Interviewer: A phenylalanine on a loop of bacterial ribose-5-phosphate isomerase B sits at the heart of this site, facing an 86-residue minibinder.

The target is: MSAEGQQSQLRVSLGSDHAGFPLKNIVKEHLEKKGYQVLDFGTFSDESTDYPLYCAPAAQAVVDGSSDLGIVFGGSGQGEQIVANKVKGVRAALCFNELSARLARQHNNANVLALGARLLGVELALSIVDAFLGASFEGGRHQRRLDQISELEQGNTLTPPTR

The starting binder is: SPTVAEVLADMRAYVERYAGLPGGRERVLREFRRRFASLAFQIFDAEKAARDAGDTSEAARAHIRNLKDQLTGLKHLQAEFAAENP

Backbone model:
């Protein structure tokens, strides 16, 4: 089995409001053609919806282990990123270009990507998605900062690192 | 395949049975999450099966639509539950 075949088993959860719904479907088709297993949590139409209903379950699926990574879509993506980051263990990154998406993975171990459908053309959005999914966390000094985020998330006071 | 009404009735029965027990709120919310994930997998499987078979029939589309409507209905039920059990 080739490396491409193993990568085809990666699971990606999707969630959107009505403004993000068309871009979500384009990204869904793109990912399925690349062999990803896509878990679509809706919305499923362009009728007006409350974005927390659809984006929170997609983000939750990442930390529950049902999906490996998540993508949330909205008009600007701001509300979707905010909601996703309220889910404990989620690190959601709103990205506008390939570099921000790659660094979100490499430096911040982001596990959810947020996209603004009104802010991005389709080709750019697909490029961002590919950069996000194709990058890997670099560890090292970046892990220490993630541990600090985890301490804050637990309600603990941050302390200077000991070496 | 169950209807939307049957799925919602089953989840309402689950809520009625468990929400008032110790830890019941968290148990009900966890069950919502489990059902959301289960339906997302079923939607993926149904869409893949139709695509692989080249099946563009109304029956295949109606089946997928029913699954999506079940997921949507459960999300609205969760919102109702959360409003009643803050």
């Amino acid at each position: 089995m080739s490396a491409e075949g193993q990568q085809s088993q990666l699971r990606v959860s999707l969630g959107s409001d009505h403004a993000g719904f068309p871009l979500k479907n384009i990204v869904k088709e793109h990912l399925e053609k690349k062999g990803y297993q896509v878990l679509d949590f809706g919305t499923f139409s362009d009728e007006s919806t409350d974005y927390p209903l659809y984006c929170a379950p997609a983000a939750q699926a990442v930390v529950d282990g049902s999906s490996d990574l998540g993508i949330v879509f909205g008009g600007s993506g701001q509300g979707e990123q905010i909601v996703a980051n309220k889910v404990k263990g989620v690190r959601a990154a709103l990205c506008f270009n390939e570099l921000s998406a790659r660094l979100a993975r490499q430096h911040n171990n982001a596990n959810v990507l947020a996209l603004g459908a009104r802010l991005l053309g389709v080709e750019l959005a697909l490029s961002i998605v590919d950069a996000f999914l194709g990058a890997s966390f670099e560890g090292g000094r970046h892990q220490r900062r993630l541990d600090q985020i985890s301490e804050l998330e637990q309600g603990n006071t941050l302390t200077p690192p000991t070496r | 395949s169950p209807t939307v009404a049957e799925v919602l009735a089953d989840m309402r029965a689950y809520v009625e049975r468990y929400a008032g027990l110790p830890g019941g709120r968290e148990r009900v919310l966890r069950e919502f999450r489990r059902r959301f994930a289960s339906l997302a997998f079923q939607i993926f499987d149904a869409e893949k099966a139709a695509r692989d078979a080249g099946d563009t029939s109304e029956a295949a589309r109606a089946h997928i639509r029913n699954l999506k409507d079940q997921l949507t209905g459960l999300k609205h039920l969760q919102a109702e539950f959360a409003a009643e059990n803050p």

How do they meet?

Designer: The binder's second and third helices surround target Phe41 and reach the neighbouring strands and helices. All structures and outcomes here are computed predictions, plausible but untested by experiment.

Interviewer: Does mutating binder arginine 33 to glutamine make it stickier?

Designer: Yes, it's predicted to be stickier. Arg33 forms a salt bridge with target Asp64 and packs on Gln60. Glutamine gives up the bridge, keeps Gln60, and adds packing and a backbone hydrogen bond with Pro57, apparently a better fit. This becomes the working design.

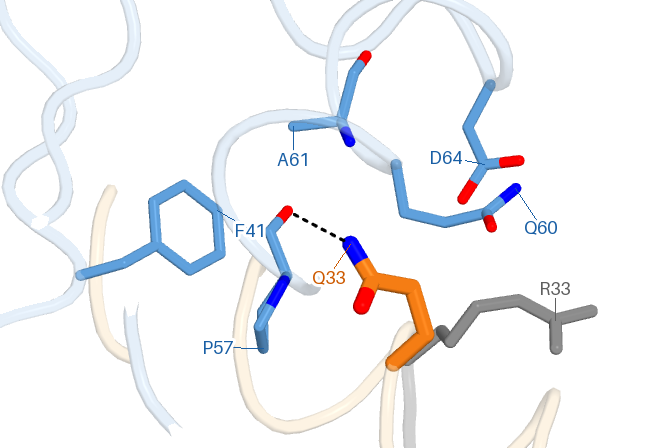
Arginine 33 to glutamine near target Pro57, Gln60 and Asp64, with the old side chain gray, the new orange and target residues blue. In every panel, a dashed line is a polar contact in that particular model; the text goes by what most predictions agree on, which may be fewer bonds.

Interviewer: How would you describe the impact of phenylalanine 36 to tyrosine with alanine 40 to glycine?

Designer: Negative, most likely. Either ring packs on target Phe41 and Pro57. But Ala40 rests against target Leu39 and Phe41, whereas glycine only grazes Leu39. I suspect the missing methyl group, though the mutations come together.

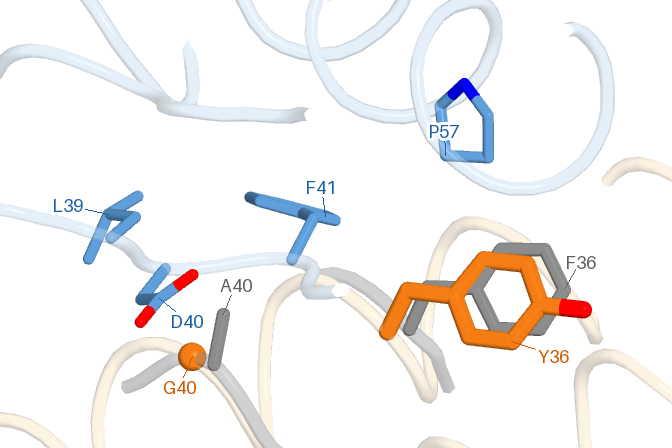
Phenylalanine 36 to tyrosine and alanine 40 to glycine, by target Leu39, Phe41 and Pro57.

Interviewer: Is phenylalanine 36 to methionine with glutamate 47 to leucine bad news?

Designer: Yes, predicted binding suffers badly. The mutant removes the ring against target Phe41 and Pro57, and the charge paired with target Lys28. No reliable pose emerges, so there are no new contacts to read.

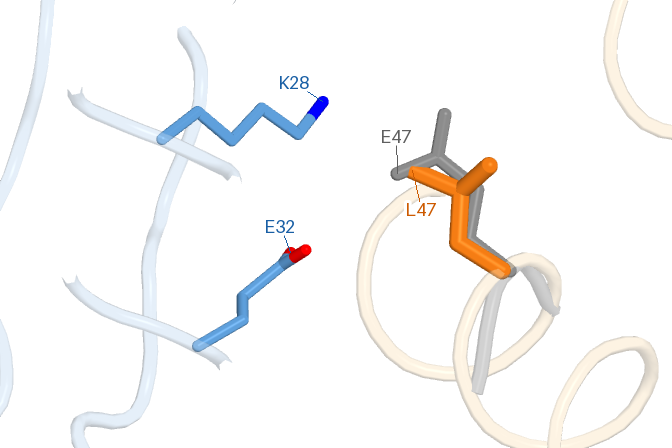
Glutamate 47 to leucine, overlaid on the earlier pose, near target Lys28 and Glu32.

Interviewer: Does the mutant with binder phenylalanines 36 and 44 both changed to tyrosine lose affinity?

Designer: No, it gains predicted affinity. Tyr36 still meets target Phe41 and Pro57, and Tyr44 still meets Gln37 and Val38. Those unchanged contacts don't explain the gain or say which hydroxyl matters. Both tyrosines join the working design.

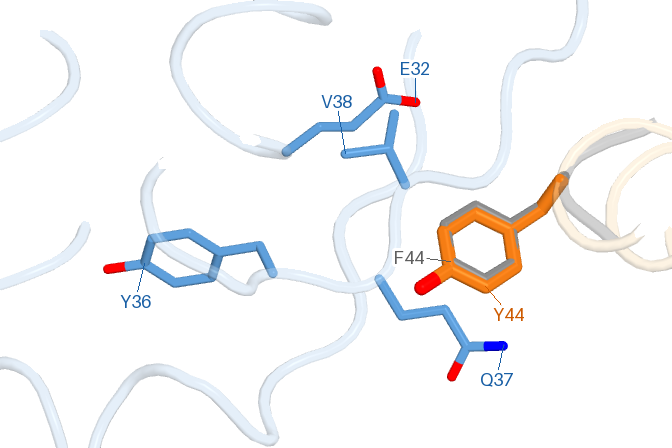
Phenylalanine 44 to tyrosine beside target Gln37 and Val38.

Interviewer: Would binder phenylalanine 41 to valine with tyrosine 44 to glutamine hurt its grip?

Designer: Yes, the modelled grip weakens greatly. The two rings cover target Arg11, Gln37, Val38 and Leu39. Their smaller replacements hardly reach that strand surface, suggesting it needs broad side chains.

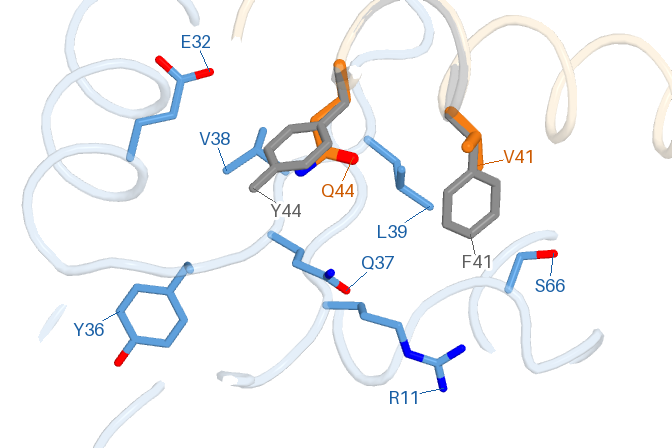
Phenylalanine 41 to valine and tyrosine 44 to glutamine, by target Arg11, Gln37, Val38 and Leu39.

Interviewer: Does alanine 37 to valine with glutamate 47 to leucine bring stronger binding?

Designer: No, predicted binding is far weaker, with no dependable pose. Ala37 only brushes target Phe41 and Ser66, and branched valine may crowd it. Leucine again removes the salt bridge to Lys28, a shared suspect, though never changed alone.

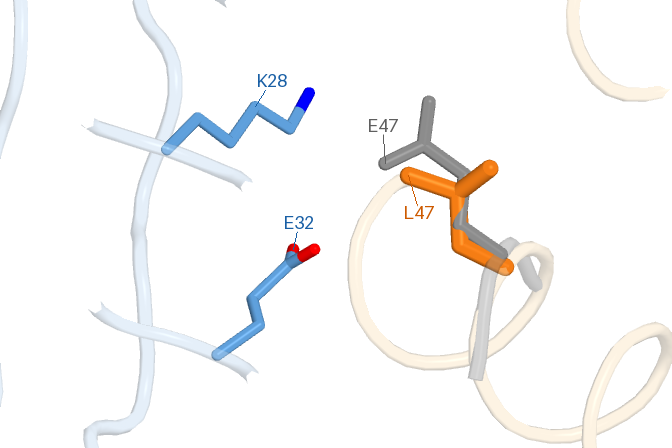
Glutamate 47 to leucine, placed on the earlier pose, facing target Lys28 and Glu32.

Interviewer: Do lysine 68 to isoleucine and threonine 72 to arginine make the binder stickier?

Designer: No, far less sticky in the prediction. Isoleucine keeps Lys68's packing on target Phe44 and removes a like charge near Lys28, which sounds helpful. Yet Arg72, like threonine, makes little contact. Elsewhere, binder Phe41 loses target Arg11, and binder Lys75 loses Leu53 and Pro57, hinting at a wider disturbance.

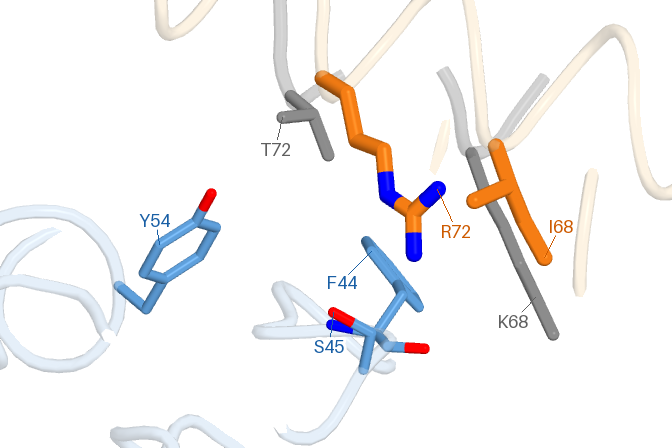
Lysine 68 to isoleucine and threonine 72 to arginine, near target Phe44 and Tyr54.

Interviewer: What is the impact of binder phenylalanine 41 to leucine alone?

Designer: Negative, most likely. Leucine keeps target Leu39 but loses Arg11. A flat ring can lie along an arginine side chain, so being hydrophobic seems insufficient here.

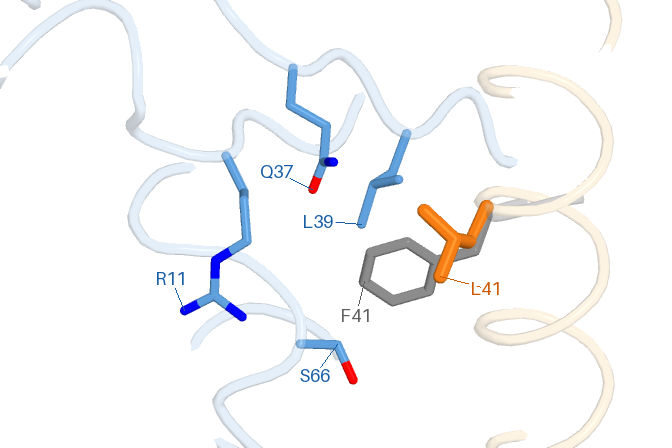
Binder phenylalanine 41 to leucine, beside target Arg11 and Leu39.

Interviewer: Is glutamine 33 to leucine with alanine 37 to glutamine bad news?

Designer: Yes, computed binding falls sharply. Leu33 still touches target Pro57 but loses the backbone hydrogen bond and Gln60, and binder Lys75 slips off Pro57. The binder's new Gln37 hydrogen-bonds to target Ser66, which evidently doesn't compensate.

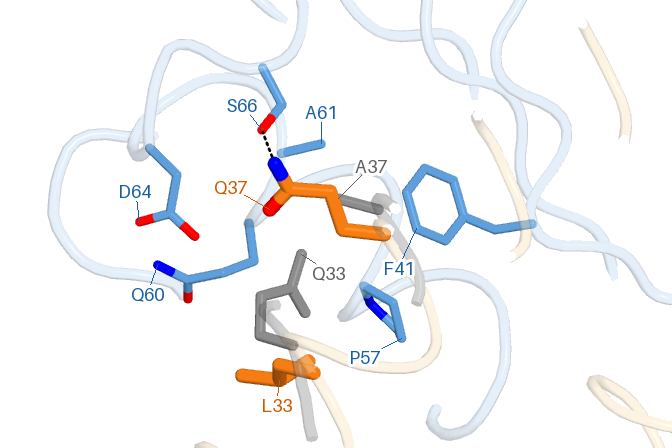
Glutamine 33 to leucine and alanine 37 to glutamine, by target Pro57, Gln60 and Ser66.

Interviewer: Does the mutant with tyrosine 36 to valine and alanine 37 to leucine lose affinity?

Designer: Yes, much of its predicted affinity, and its pose is uncertain. It removes the ring from target Phe41 and Pro57 while adding bulk next door. Either could be responsible.

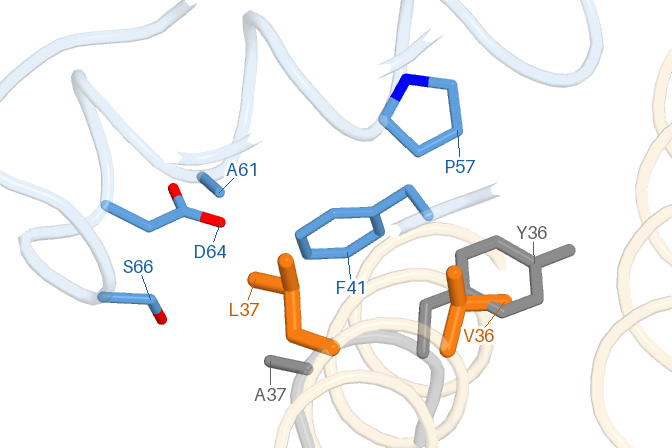
Tyrosine 36 to valine and alanine 37 to leucine, overlaid on the earlier pose, near target Phe41, Pro57 and Ser66.

Interviewer: Would lysine 75 to isoleucine with asparagine 85 to histidine hurt the grip?

Designer: No, it's predicted to improve it. Lys75 packs on target Leu53, Tyr54 and Pro57. Isoleucine keeps the first two without bringing a charge to that greasy patch, and binder His76 gains a hydrogen bond to Tyr54. Position 85 has no lasting contact before or after, so isoleucine is the likelier cause, though it isn't isolated. The working design takes both.

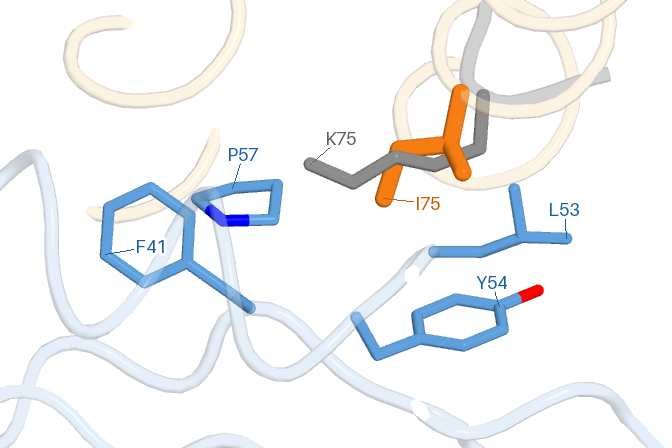
Lysine 75 to isoleucine against target Leu53, Tyr54 and Pro57.

Interviewer: Does binder phenylalanine 41 to asparagine with tyrosine 44 to tryptophan strengthen binding?

Designer: No, modelled binding weakens greatly. Tryptophan spreads over target Arg11, Gln37, Val38 and Leu39 and hydrogen-bonds to Ser66's backbone. Asn41, however, abandons the strands and only skims Ser66. One larger ring seemingly can't replace two.

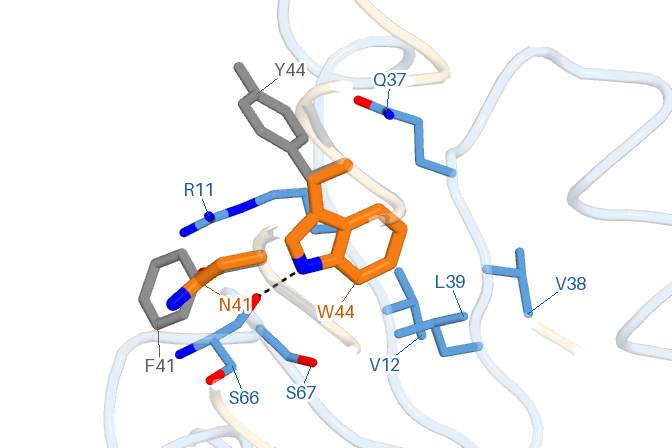
Phenylalanine 41 to asparagine and tyrosine 44 to tryptophan, with the old binder laid onto the new pose, by target Arg11, Leu39 and Ser66.

Interviewer: Do glutamine 33 to alanine and alanine 40 to glycine make it stickier?

Designer: No, it's predicted to be much less sticky. Ala33 loses the hydrogen bond to target Pro57 and scarcely reaches Gln60, while Gly40 gives up packing on target Phe41 and most contact with Leu39. Binder Ile75 picks up Pro57, apparently too little in return.

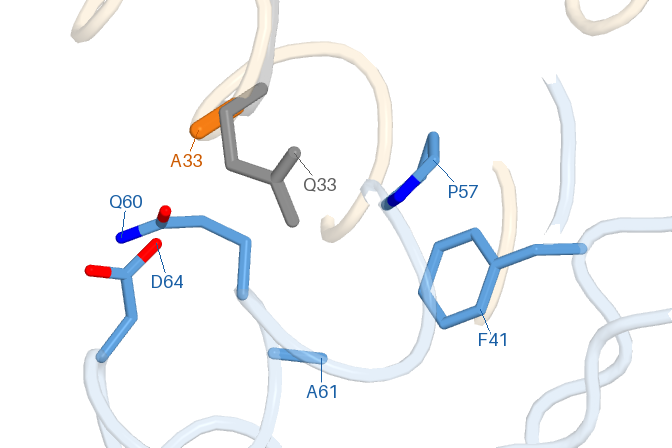
Glutamine 33 to alanine near target Pro57, Gln60 and Asp64.

Interviewer: How would you describe binder phenylalanine 41 to glutamate with isoleucine 75 to threonine?

Designer: Strongly negative, most likely. Glutamate might seem a partner for target Arg11, but no trustworthy pose forms. Hydrophobic packing is presumably sacrificed at both target Leu39 and the Leu53 and Tyr54 patch.

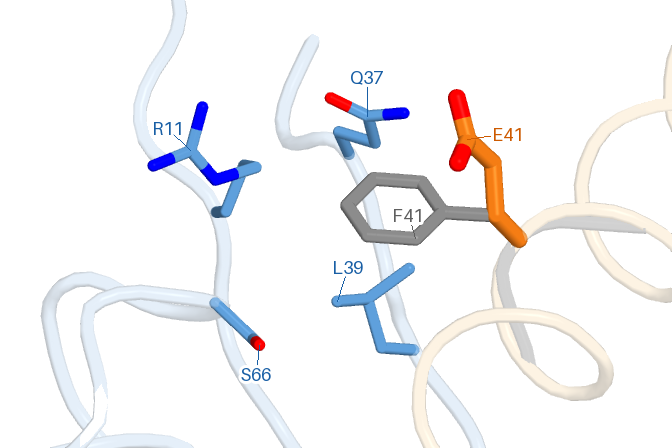
Binder phenylalanine 41 to glutamate, overlaid on the earlier pose, near target Arg11 and Leu39.

Interviewer: Is leucine 71 to arginine bad news?

Designer: Yes, predicted binding suffers heavily. Leu71 packs on target Phe41 and Phe44. Arginine keeps the latter but swaps packing on the former for a backbone hydrogen bond. The pose shifts, parting binder Phe41 from target Arg11 and binder His76 from Tyr54. A long, charged side chain seems ill-suited to these rings.

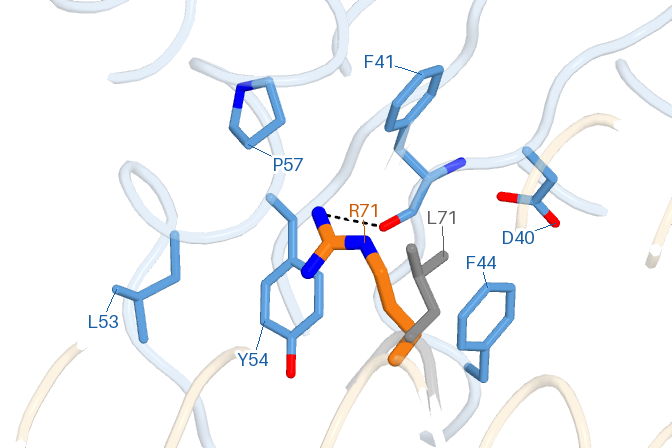
Leucine 71 to arginine beside target Phe41, Phe44 and Tyr54.

Interviewer: Does the mutant with tyrosine 44 to proline and lysine 68 to asparagine lose affinity?

Designer: Yes, the predicted loss is large. Proline keeps target Val38 but trades Gln37 for Asp40, and may distort the helix. Asn68 still touches target Phe44. Binder Ala40 and Ile43 gain contacts with target Asp40 and Phe44 respectively, but the Arg11 packing and His76's hydrogen bond disappear.

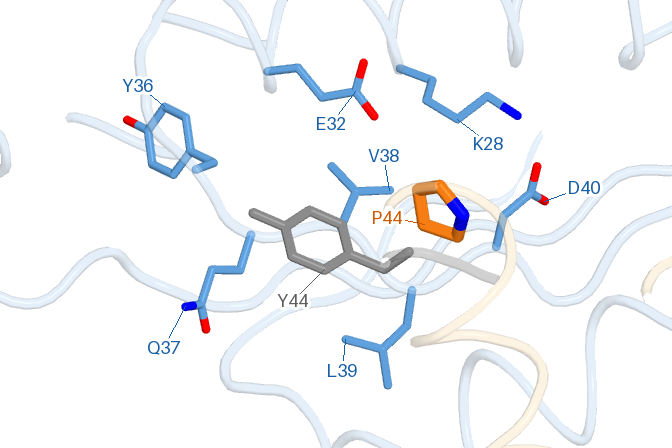
Tyrosine 44 to proline near target Gln37, Val38 and Asp40.

Interviewer: Which design comes out best?

Designer: The working design with Gln33, Tyr36, Tyr44, Ile75 and His85. It is predicted to bind far better than the start, with a confidently modelled interface.

Its sequence is: SPTVAEVLADMRAYVERYAGLPGGRERVLREFQRRYASLAFQIYDAEKAARDAGDTSEAARAHIRNLKDQLTGLIHLQAEFAAEHP

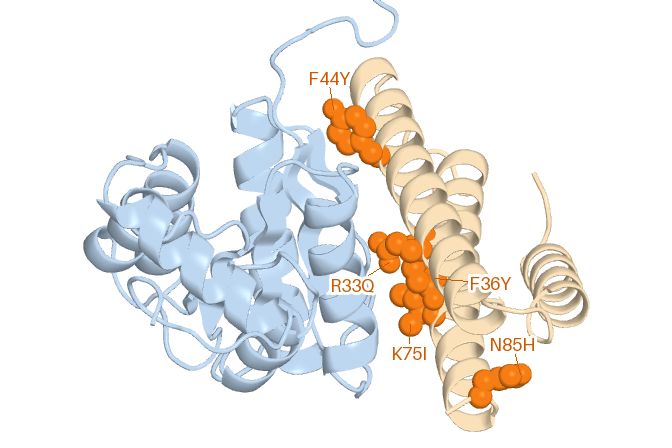
The final complex, with the target pale blue, the binder pale orange and side chains differing from the start as orange spheres.

Interviewer: So what does this target want?

Designer: The predictions favor surrounding target Phe41 with an aromatic ring at binder position 36, alanine at 40 and leucine at 71. Rings at binder positions 41 and 44 cover the strands, and glutamine at 33 bonds to Pro57's backbone. Isoleucine at 75 suits target Leu53 and Tyr54, with His76 alongside, while binder Glu47 and Arg51 pair with target Lys28 and Glu32.

They disfavor replacing binder Phe41 or putting arginine at 71. On the less direct evidence of paired mutations, avoid glycine at 40, bulk at 37, and losing Glu47, Lys68 or the rings at 36 and 44. A new hydrogen bond seldom appears to repay lost packing here.